# Mutations in a helical minibinder directed at RsbR

The binder lay across a mostly helical surface of RsbR, the RsbT co-antagonist protein from Acidobacteriaceae, where nonpolar side chains were interspersed with polar and charged ones. The target sequence, which may represent a single domain, is given below with that of the 77-residue minibinder.

Target: MAKEAAPARVMESVATILEAEAESTIAEWLERVQVEPRIVGIPMEDAERSAHLPQLFRDLVSRLRYPLPLGTHALVSRAASEHGEIRQRQGYSAAMLVEESRMLQVSIFQTLQNNLNKVDFSLLLVGVMAIADEVDSQLAQAMTRFVAVSSHHPTDAEGLRIGPAAEGRA

Starting binder: HLSREELIEQLEEAIEILDDMIDQFDEPIEALENSPDSDDEDVQRLIRAFRYGTESLKGVKAKIEELIEELEEEAEG

Co-folded model of the target and the binder:
């Protein structure tokens, strides 16, 4: 136990910061995307543009609180996959998906920088690696679903052939 | 609704962005490795964090390359 009234354990302070600052981080992210010319070309209410982030932040906070080995590729995120599908229908390009993810990491790291007095530097670096791992895993999952939805595979309700496509005959 | 060729073109553009991000990490890694303080423990931790960042981005790039290969195989039938 810290003798100085430790408001958070060192291992959890990054997760606690992100959980507490999620709304302000999302607001800062919205400001960043508003100056990106490619993204601005798709008009959207702020609430719709950021609708995926509360769940992705919860997934990120969970990753930081219950750490998995770095480089674990088996983390499945339904929210990330759904986001990829939604962005495709909204008219985003694949490059725009990468750009908004890059800006999300910048916003998260800005939040950590603004709260450096609450974290030990060595645990901050571990947190940075875990954040990058999770956000990039989420991007890869979003991109996979984005491409799947963008495919012109003929699909009938019967689902007669699978793999890349179902043949839709009687 | 994108043609297969348009989708591949978008994925290639996304890869260019990822390559730029990876290159931005490689410069500070090289500088730290070549510095007189390169054997300091905190410098080594920072090098590992930057290297992990580039490996994470390379993982996303590899996934996108896999998606491009799948799309090209569908075109070839």
């Amino acid at each position: 136990m810290a003798k100085e009234a430790a408001p958070a354990r060192v291992m959890e302070s990054v997760a606690t910061i992100l959980e507490a600052e999620a709304e302000s981080t999302i607001a800062e992210w919205l400001e960043r995307v508003q100056v990106e010319p490619r993204i601005v070309g798709i008009p959207m209410e702020d609430a719709e543009r950021s609708a995926h982030l509360p769940q992705l932040f919860r997934d990120l906070v969970s990753r930081l609180r219950y750490p998995l080995p770095l480089g674990t590729h088996a983390l499945v995120s339904r929210a990330a996959s759904e986001h990829g599908e939604i962005r495709q229908r909204q008219g985003y390009s694949a490059a725009m998906l990468v750009e908004e993810s890059r800006m999300l990491q910048v916003s998260i790291f800005q939040t950590l920088q603004n709260n450096l007095n609450k974290v030990d530097f060595s645990l901050l670096l571990v947190g940075v690696m875990a954040i990058a791992d999770e956000v990039d895993s989420q991007l890869a999952q979003a991109m996979t679903r984005f491409v799947a939805v963008s495919s012109h595979h003929p699909t009938d309700a019967e689902g007669l052939r699978i793999g890349p496509a179902a043949e839709g005959r009687a | 609704h994108l043609s297969r060729e348009e989708l591949i073109e978008q994925l290639e553009e996304a890869i260019e962005i990822l390559d730029d991000m990876i290159d931005q990490f490689d410069e500070p890694i090289e500088a730290l490795e070549n510095s007189p303080d390169s054997d300091d423990e905190d410098v080594q931790r920072l090098i590992r964090a930057f290297r992990y960042g580039t490996e994470s981005l390379k993982g996303v790039k590899a996934k996108i390359e896999e998606l491009i290969e799948e799309l090209e195989e569908e075109a070839e039938g």

Both of the binder's helices met this surface. A script chose mutations, and each resulting design was compared with the best so far, termed the incumbent. All structures and changes in binding were predicted by computer, and none was measured in the laboratory.

## 1. Positions 7 and 67

The design with phenylalanine in place of Leu7 and valine in place of Leu67 showed far poorer predicted binding. Leu7, in the first helix, had rested against the target's Val147 and Ser150, and Leu67, in the second, against its Met143, Thr144 and Val147. The mutant could not be placed reliably. Crowding by the ring or lost reach at the valine could have been responsible.

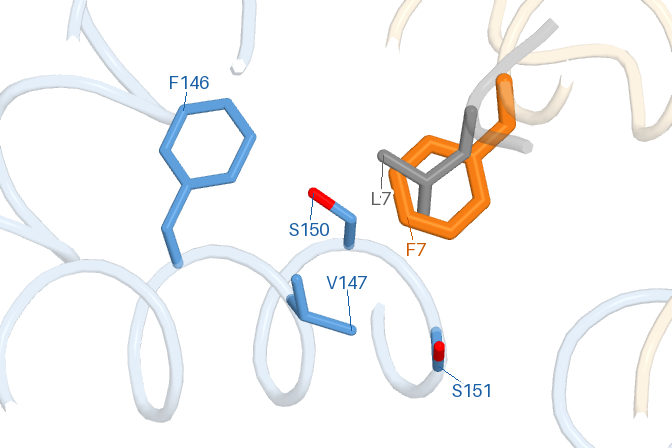
Phenylalanine in place of Leu7 is shown near target Phe146, Val147, Ser150 and Ser151, with the old side chain gray, the new one orange and the target's residues blue. Dashes in these pictures mark polar contacts in a single prediction; the discussion ignores those that don't recur across predictions.

## 2. Position 11

Taken on its own, aspartate in place of Leu11 appeared to disfavor binding strongly in the model. This first-helix leucine had lain against the target's Met143 and Val147, and without it no dependable arrangement emerged. A carboxylate there would probably have shed its water without gaining a polar partner.

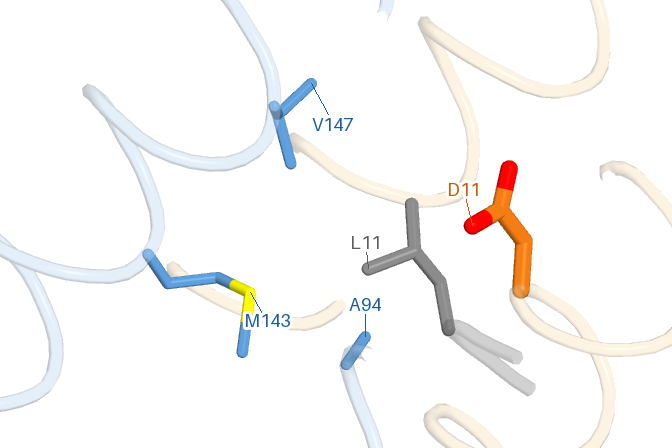
Aspartate in place of Leu11 is shown with target Ala94, Met143 and Val147.

## 3. Position 52

With phenylalanine in place of Tyr52, predicted binding was about the same as for the incumbent. From the second helix, the tyrosine had contacted the target's Leu70, Gly71, Met129 and Asp133, hydrogen bonding to the Gly71 backbone and to Asp133. Phenylalanine lost those bonds but still met Leu70, Met129 and Asp133, suggesting that the ring mattered more than the hydroxyl. Tyrosine was retained.

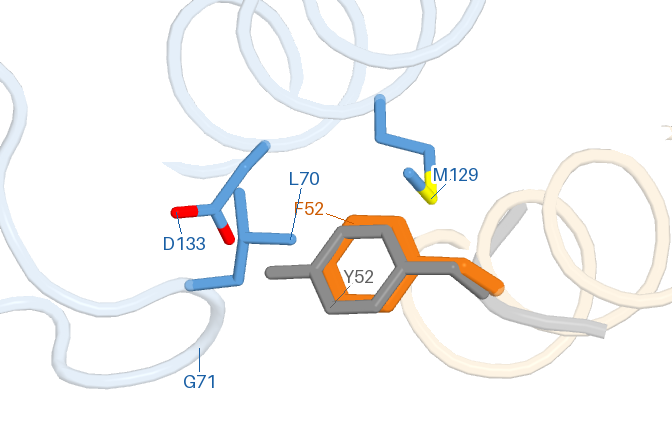
Phenylalanine in place of Tyr52 is shown with target Leu70, Gly71, Met129 and Asp133.

## 4. Positions 4 and 46

The design carrying lysine in place of Arg4 and methionine in place of Leu46 showed essentially unchanged predicted binding. Neither residue at position 4 engaged the target consistently. In the second helix, Leu46 had only grazed target Leu125, whereas the flexible methionine settled against both Leu125 and Phe121. The binder's Leu67 meanwhile lost touch with target Thr144. Neither mutation was kept.

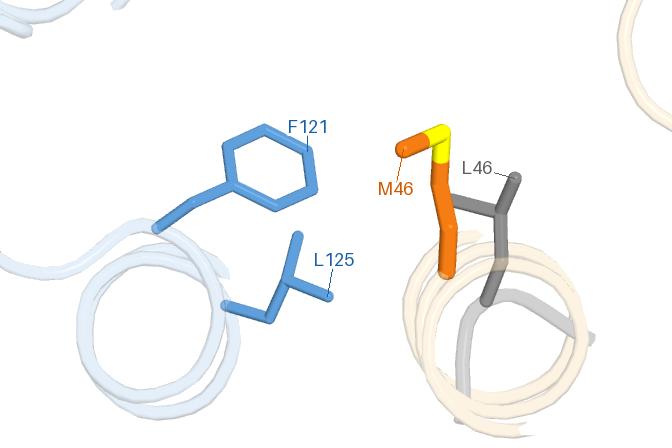
Methionine in place of Leu46 is shown with target Phe121 and Leu125.

## 5. Position 11

By itself, phenylalanine in place of Leu11 was predicted to disfavor binding heavily. The leucine's packing against target Met143 and Val147 gave way to an uncertain placement of the binder. Nonpolar character was evidently insufficient, perhaps because a rigid ring did not fit the space.

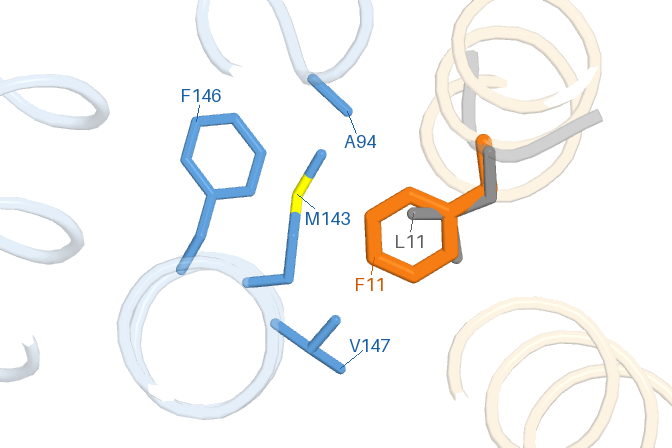
Phenylalanine in place of Leu11 is shown with target Ala94, Met143, Phe146 and Val147.

## 6. Position 49

With glutamate in place of Ala49, modelled binding was weaker than for the incumbent. The alanine, in the second helix, had just brushed target Met129, and the mutant had no well-defined binding position. A longer, charged side chain was probably ill suited to such nonpolar surroundings.

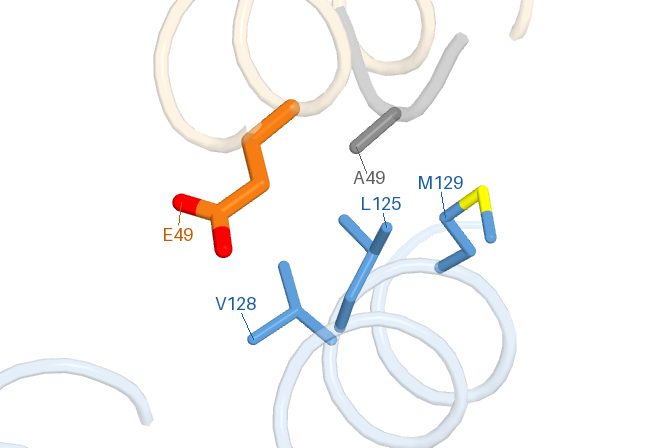
Glutamate in place of Ala49 is shown with target Leu125, Val128 and Met129.

## 7. Position 10

The design with lysine in place of Gln10 showed much poorer predicted binding. This first-helix glutamine had leaned on target Ser93 and hydrogen bonded to the backbone of target Ala94. No reliable complex was obtained with lysine, whose charged amine may have been unable to reproduce the neutral amide's bond.

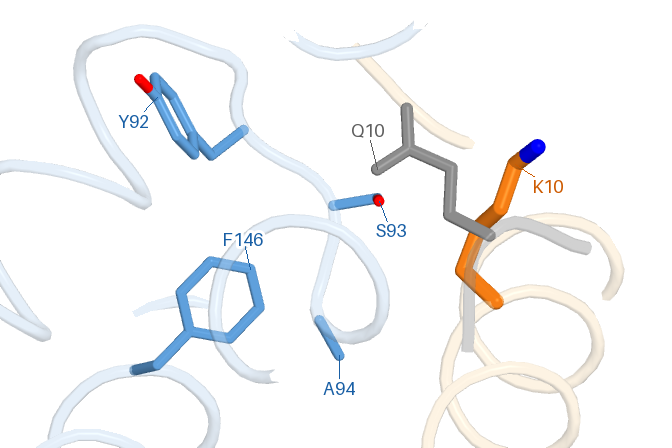
Lysine in place of Gln10 is shown with target Tyr92, Ser93, Ala94 and Phe146.

## 8. Positions 14 and 67

Taken together, lysine in place of Ala14 and methionine in place of Leu67 appeared to disfavor binding severely in the model. Ala14, in the first helix, had sat against target Ala94, and Leu67 against target Met143, Thr144 and Val147. The mutant's position was unresolved. Close approach between alanines plausibly left no room for lysine, although the methionine could also have contributed.

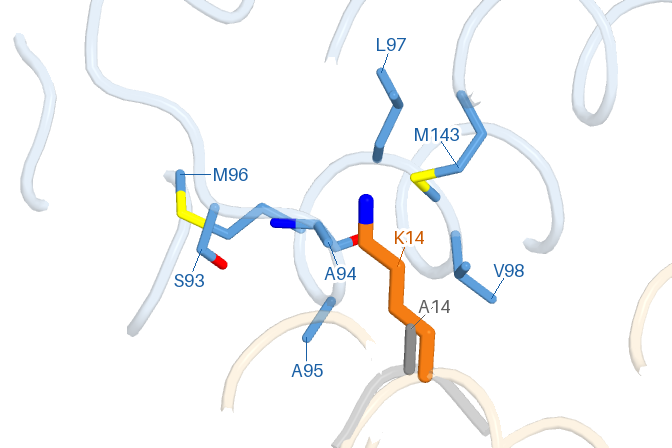
Lysine in place of Ala14, laid onto the earlier design's pose, is shown with target residues including Ala94, Leu97, Val98 and Met143.

## 9. Positions 2 and 7

With glutamate in place of Leu2 and isoleucine in place of Leu7, predicted binding roughly matched the incumbent's. Leu2, in the amino-terminal loop, had skimmed target Ser150, and glutamate made similarly faint contact with Ser150 and Gln88. Isoleucine preserved the leucine's packing on target Val147 and Ser150 and added Ser151, suggesting tolerance of a similar-sized aliphatic residue. The pair was not carried forward.

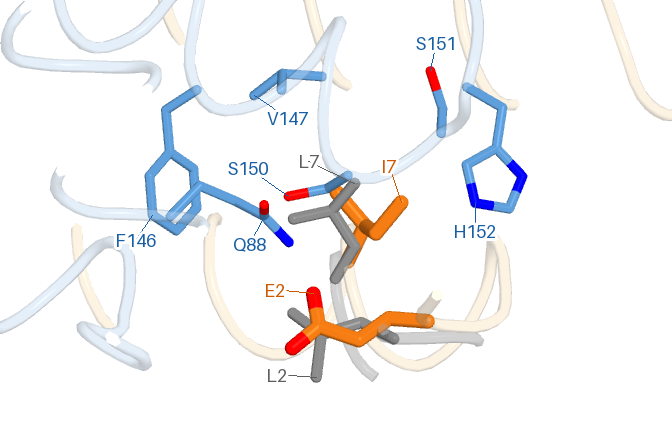
Isoleucine in place of Leu7 and glutamate in place of Leu2 are shown with target residues including Gln88, Val147, Ser150 and Ser151.

## 10. Positions 10 and 74

The design combining valine in place of Gln10 with leucine in place of Glu74 showed far poorer predicted binding, and could not be positioned with confidence. Glu74, late in the second helix, had made no lasting target contact. Suspicion therefore fell on valine, whose side chain could not replace the glutamine's hydrogen bond to the target's Ala94 backbone. This agreed with the lysine result, although the valine was never tested alone.

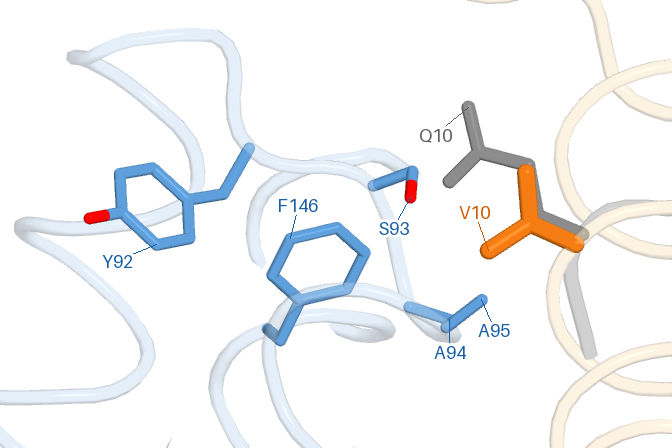
Valine in place of Gln10, laid onto the earlier design's pose, is shown with target residues including Ser93, Ala94 and Phe146.

## 11. Position 63

Taken alone, arginine in place of Lys63 appeared neutral for predicted binding. The lysine, in the second helix, had rested on target Ala140. Arginine kept that contact and also reached and hydrogen bonded to target Thr144. The added bond brought no evident benefit, possibly because water could serve equally well, and lysine remained.

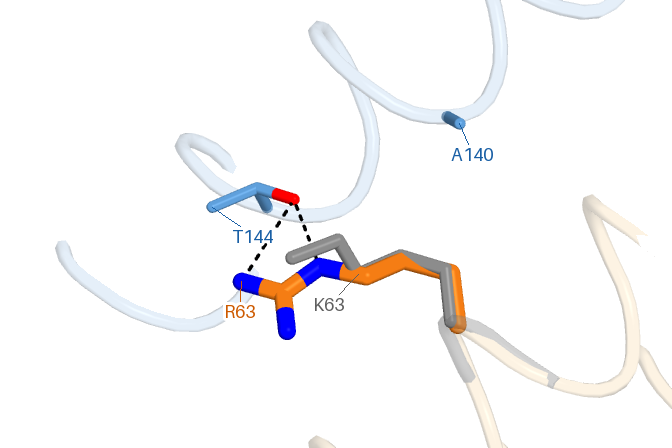
Arginine in place of Lys63 is shown with target Ala140 and Thr144.

## 12. Position 11

With isoleucine in place of Leu11, computed binding was weaker than for the incumbent. The loss was smaller than with aspartate or phenylalanine, but again no trustworthy arrangement replaced the packing against target Met143 and Val147. Since isoleucine differs from leucine in its branching, the site seemed to select for shape as well as hydrophobicity.

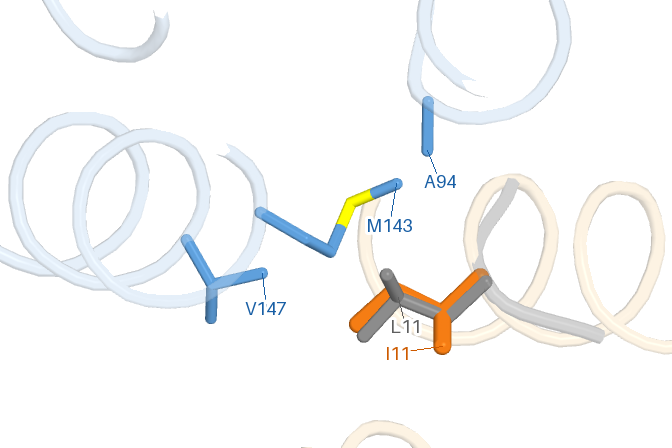
Isoleucine in place of Leu11 is shown with target Ala94, Met143 and Val147.

## 13. Position 67

The design with histidine in place of Leu67 showed better predicted binding and became the incumbent. Histidine gave up the leucine's contact with target Met143, continued to pack on Thr144 and Val147, and hydrogen bonded to Thr144. Elsewhere, the binder's Leu7 gained contact with target Ser151, while its Leu71 parted from target Val147. An imidazole, offering both a flat face and polar nitrogens, plausibly suited the adjoining threonine and valine.

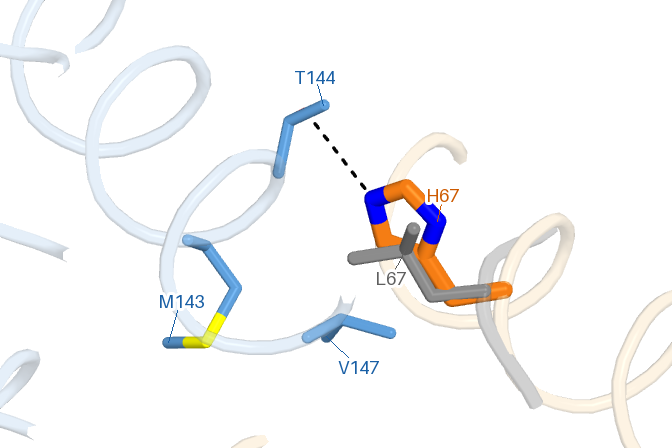
Histidine in place of Leu67 is shown with target Met143, Thr144 and Val147.

## 14. Positions 17 and 49

Jointly, glutamate in place of Ile17 and glycine in place of Ala49 were predicted to disfavor binding. Ile17, in the first helix, had covered target Ala95, Val98 and Glu99. Glutamate left Ala95 and formed salt bridges with target Arg38 and Arg102, but lay close to the like charge of Glu99. Glycine lost the alanine's light contact with target Leu125 and Met129.

The binder's Glu13 also lost its salt bridge to target Arg38 and its contact with Ala95, and binder Arg45 left target Ser122. Repulsion, lost packing or a helix loosened by glycine could each have outweighed the new salt bridges. Both mutations were discarded.

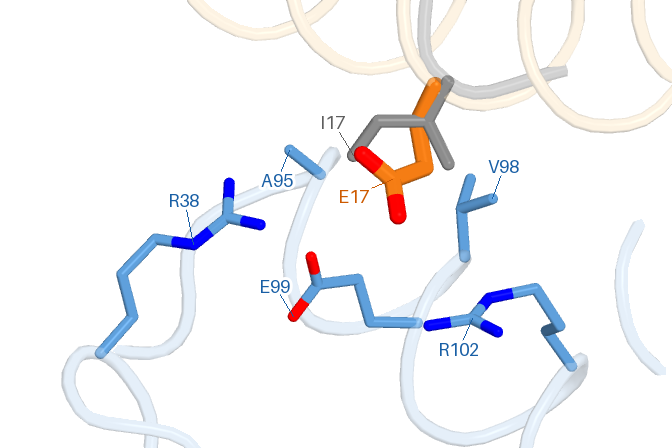
Glutamate in place of Ile17 is shown with target Arg38, Ala95, Val98, Glu99 and Arg102.

## 15. Position 57

With histidine in place of Leu57, predicted binding was far stronger than for the incumbent, and the mutation was retained alongside His67. The leucine, in the second helix, had scarcely reached target Asp136. Histidine hydrogen bonded to that aspartate through both side chain and backbone, although the binder's Leu7 lost contact with target Val147. The gain probably came from giving the carboxylate a donor where a hydrocarbon had been.

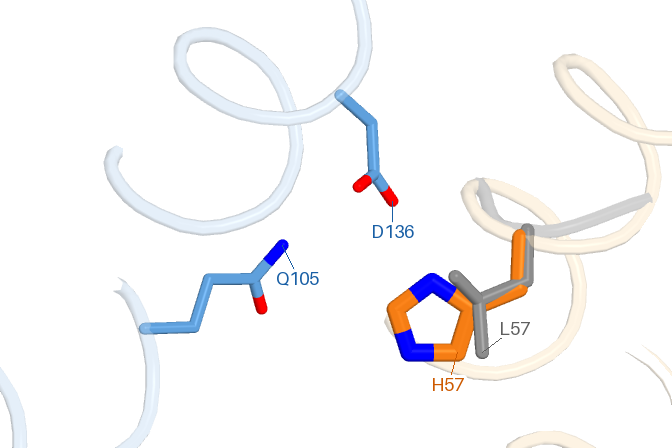
Histidine in place of Leu57 is shown with target Gln105 and Asp136.

## 16. Positions 17 and 53

The design with valine in place of Ile17 and isoleucine in place of Gly53 showed much better predicted binding and replaced the incumbent. Valine kept contact with target Val98 and Glu99 but no longer reached Ala95. In the second helix, Gly53 had made no persistent target contact, whereas isoleucine packed against target Ala132. Filling that gap and removing a helical glycine offered a plausible explanation, but neither mutation was tested separately.

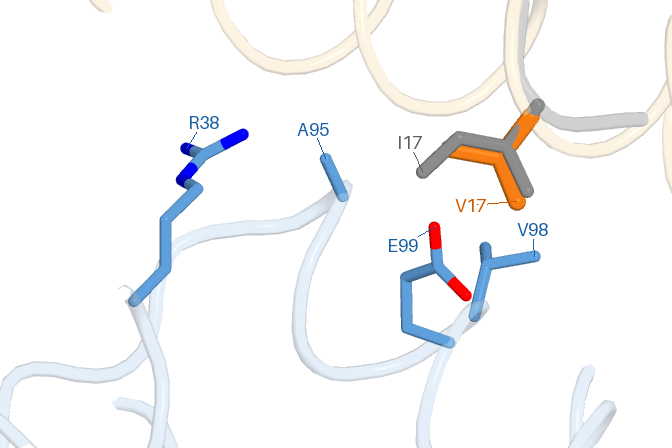
Valine in place of Ile17 is shown with target Arg38, Ala95, Val98 and Glu99.

## What the predictions favored at this surface

The best design overall carried Val17, Ile53, His57 and His67. It had a confidently modelled interface and was predicted to bind far better than the starting design.

Final binder: HLSREELIEQLEEAIEVLDDMIDQFDEPIEALENSPDSDDEDVQRLIRAFRYITESHKGVKAKIEEHIEELEEEAEG

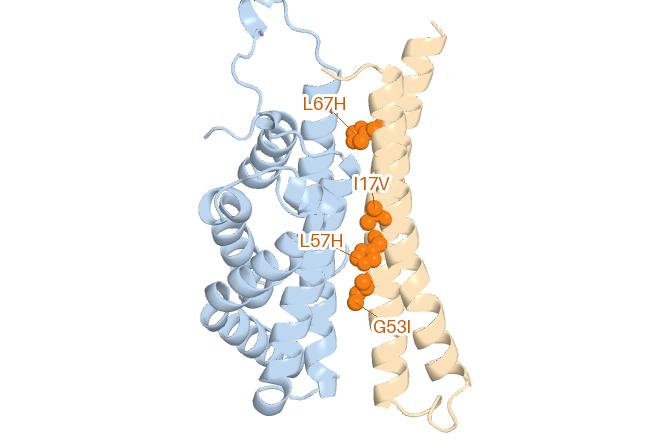
The final complex is shown with the target pale blue, the binder pale orange and the side chains that differ from the start as orange spheres.

On the binder's first helix, the predictions favored leucine at position 11 against target Val147 and glutamine at position 10, bonded to the target's Ala94 backbone. Less directly, paired mutations pointed to a small residue at 14, facing target Ala94, and aliphatic residues at 7 and 17, facing target Ser150 and Val98 respectively.

On the second helix, they favored histidine at 57 for target Asp136, and histidine at 67 for target Thr144 and Val147. Either tyrosine or phenylalanine served at 52, against target Leu70 and Met129. Isoleucine at 53, over target Ala132, was favored in combination with Val17, and alanine suited position 49 beside target Leu125 and Met129.

The predictions argued against a charge or altered shape at 11, lysine at 10 and glutamate at 49 and, more tentatively, against valine at 10, a long side chain at 14 and an acid at 17. Extra contacts at 46 and 63 brought no predicted gain, so a new contact was not in itself enough to improve a design.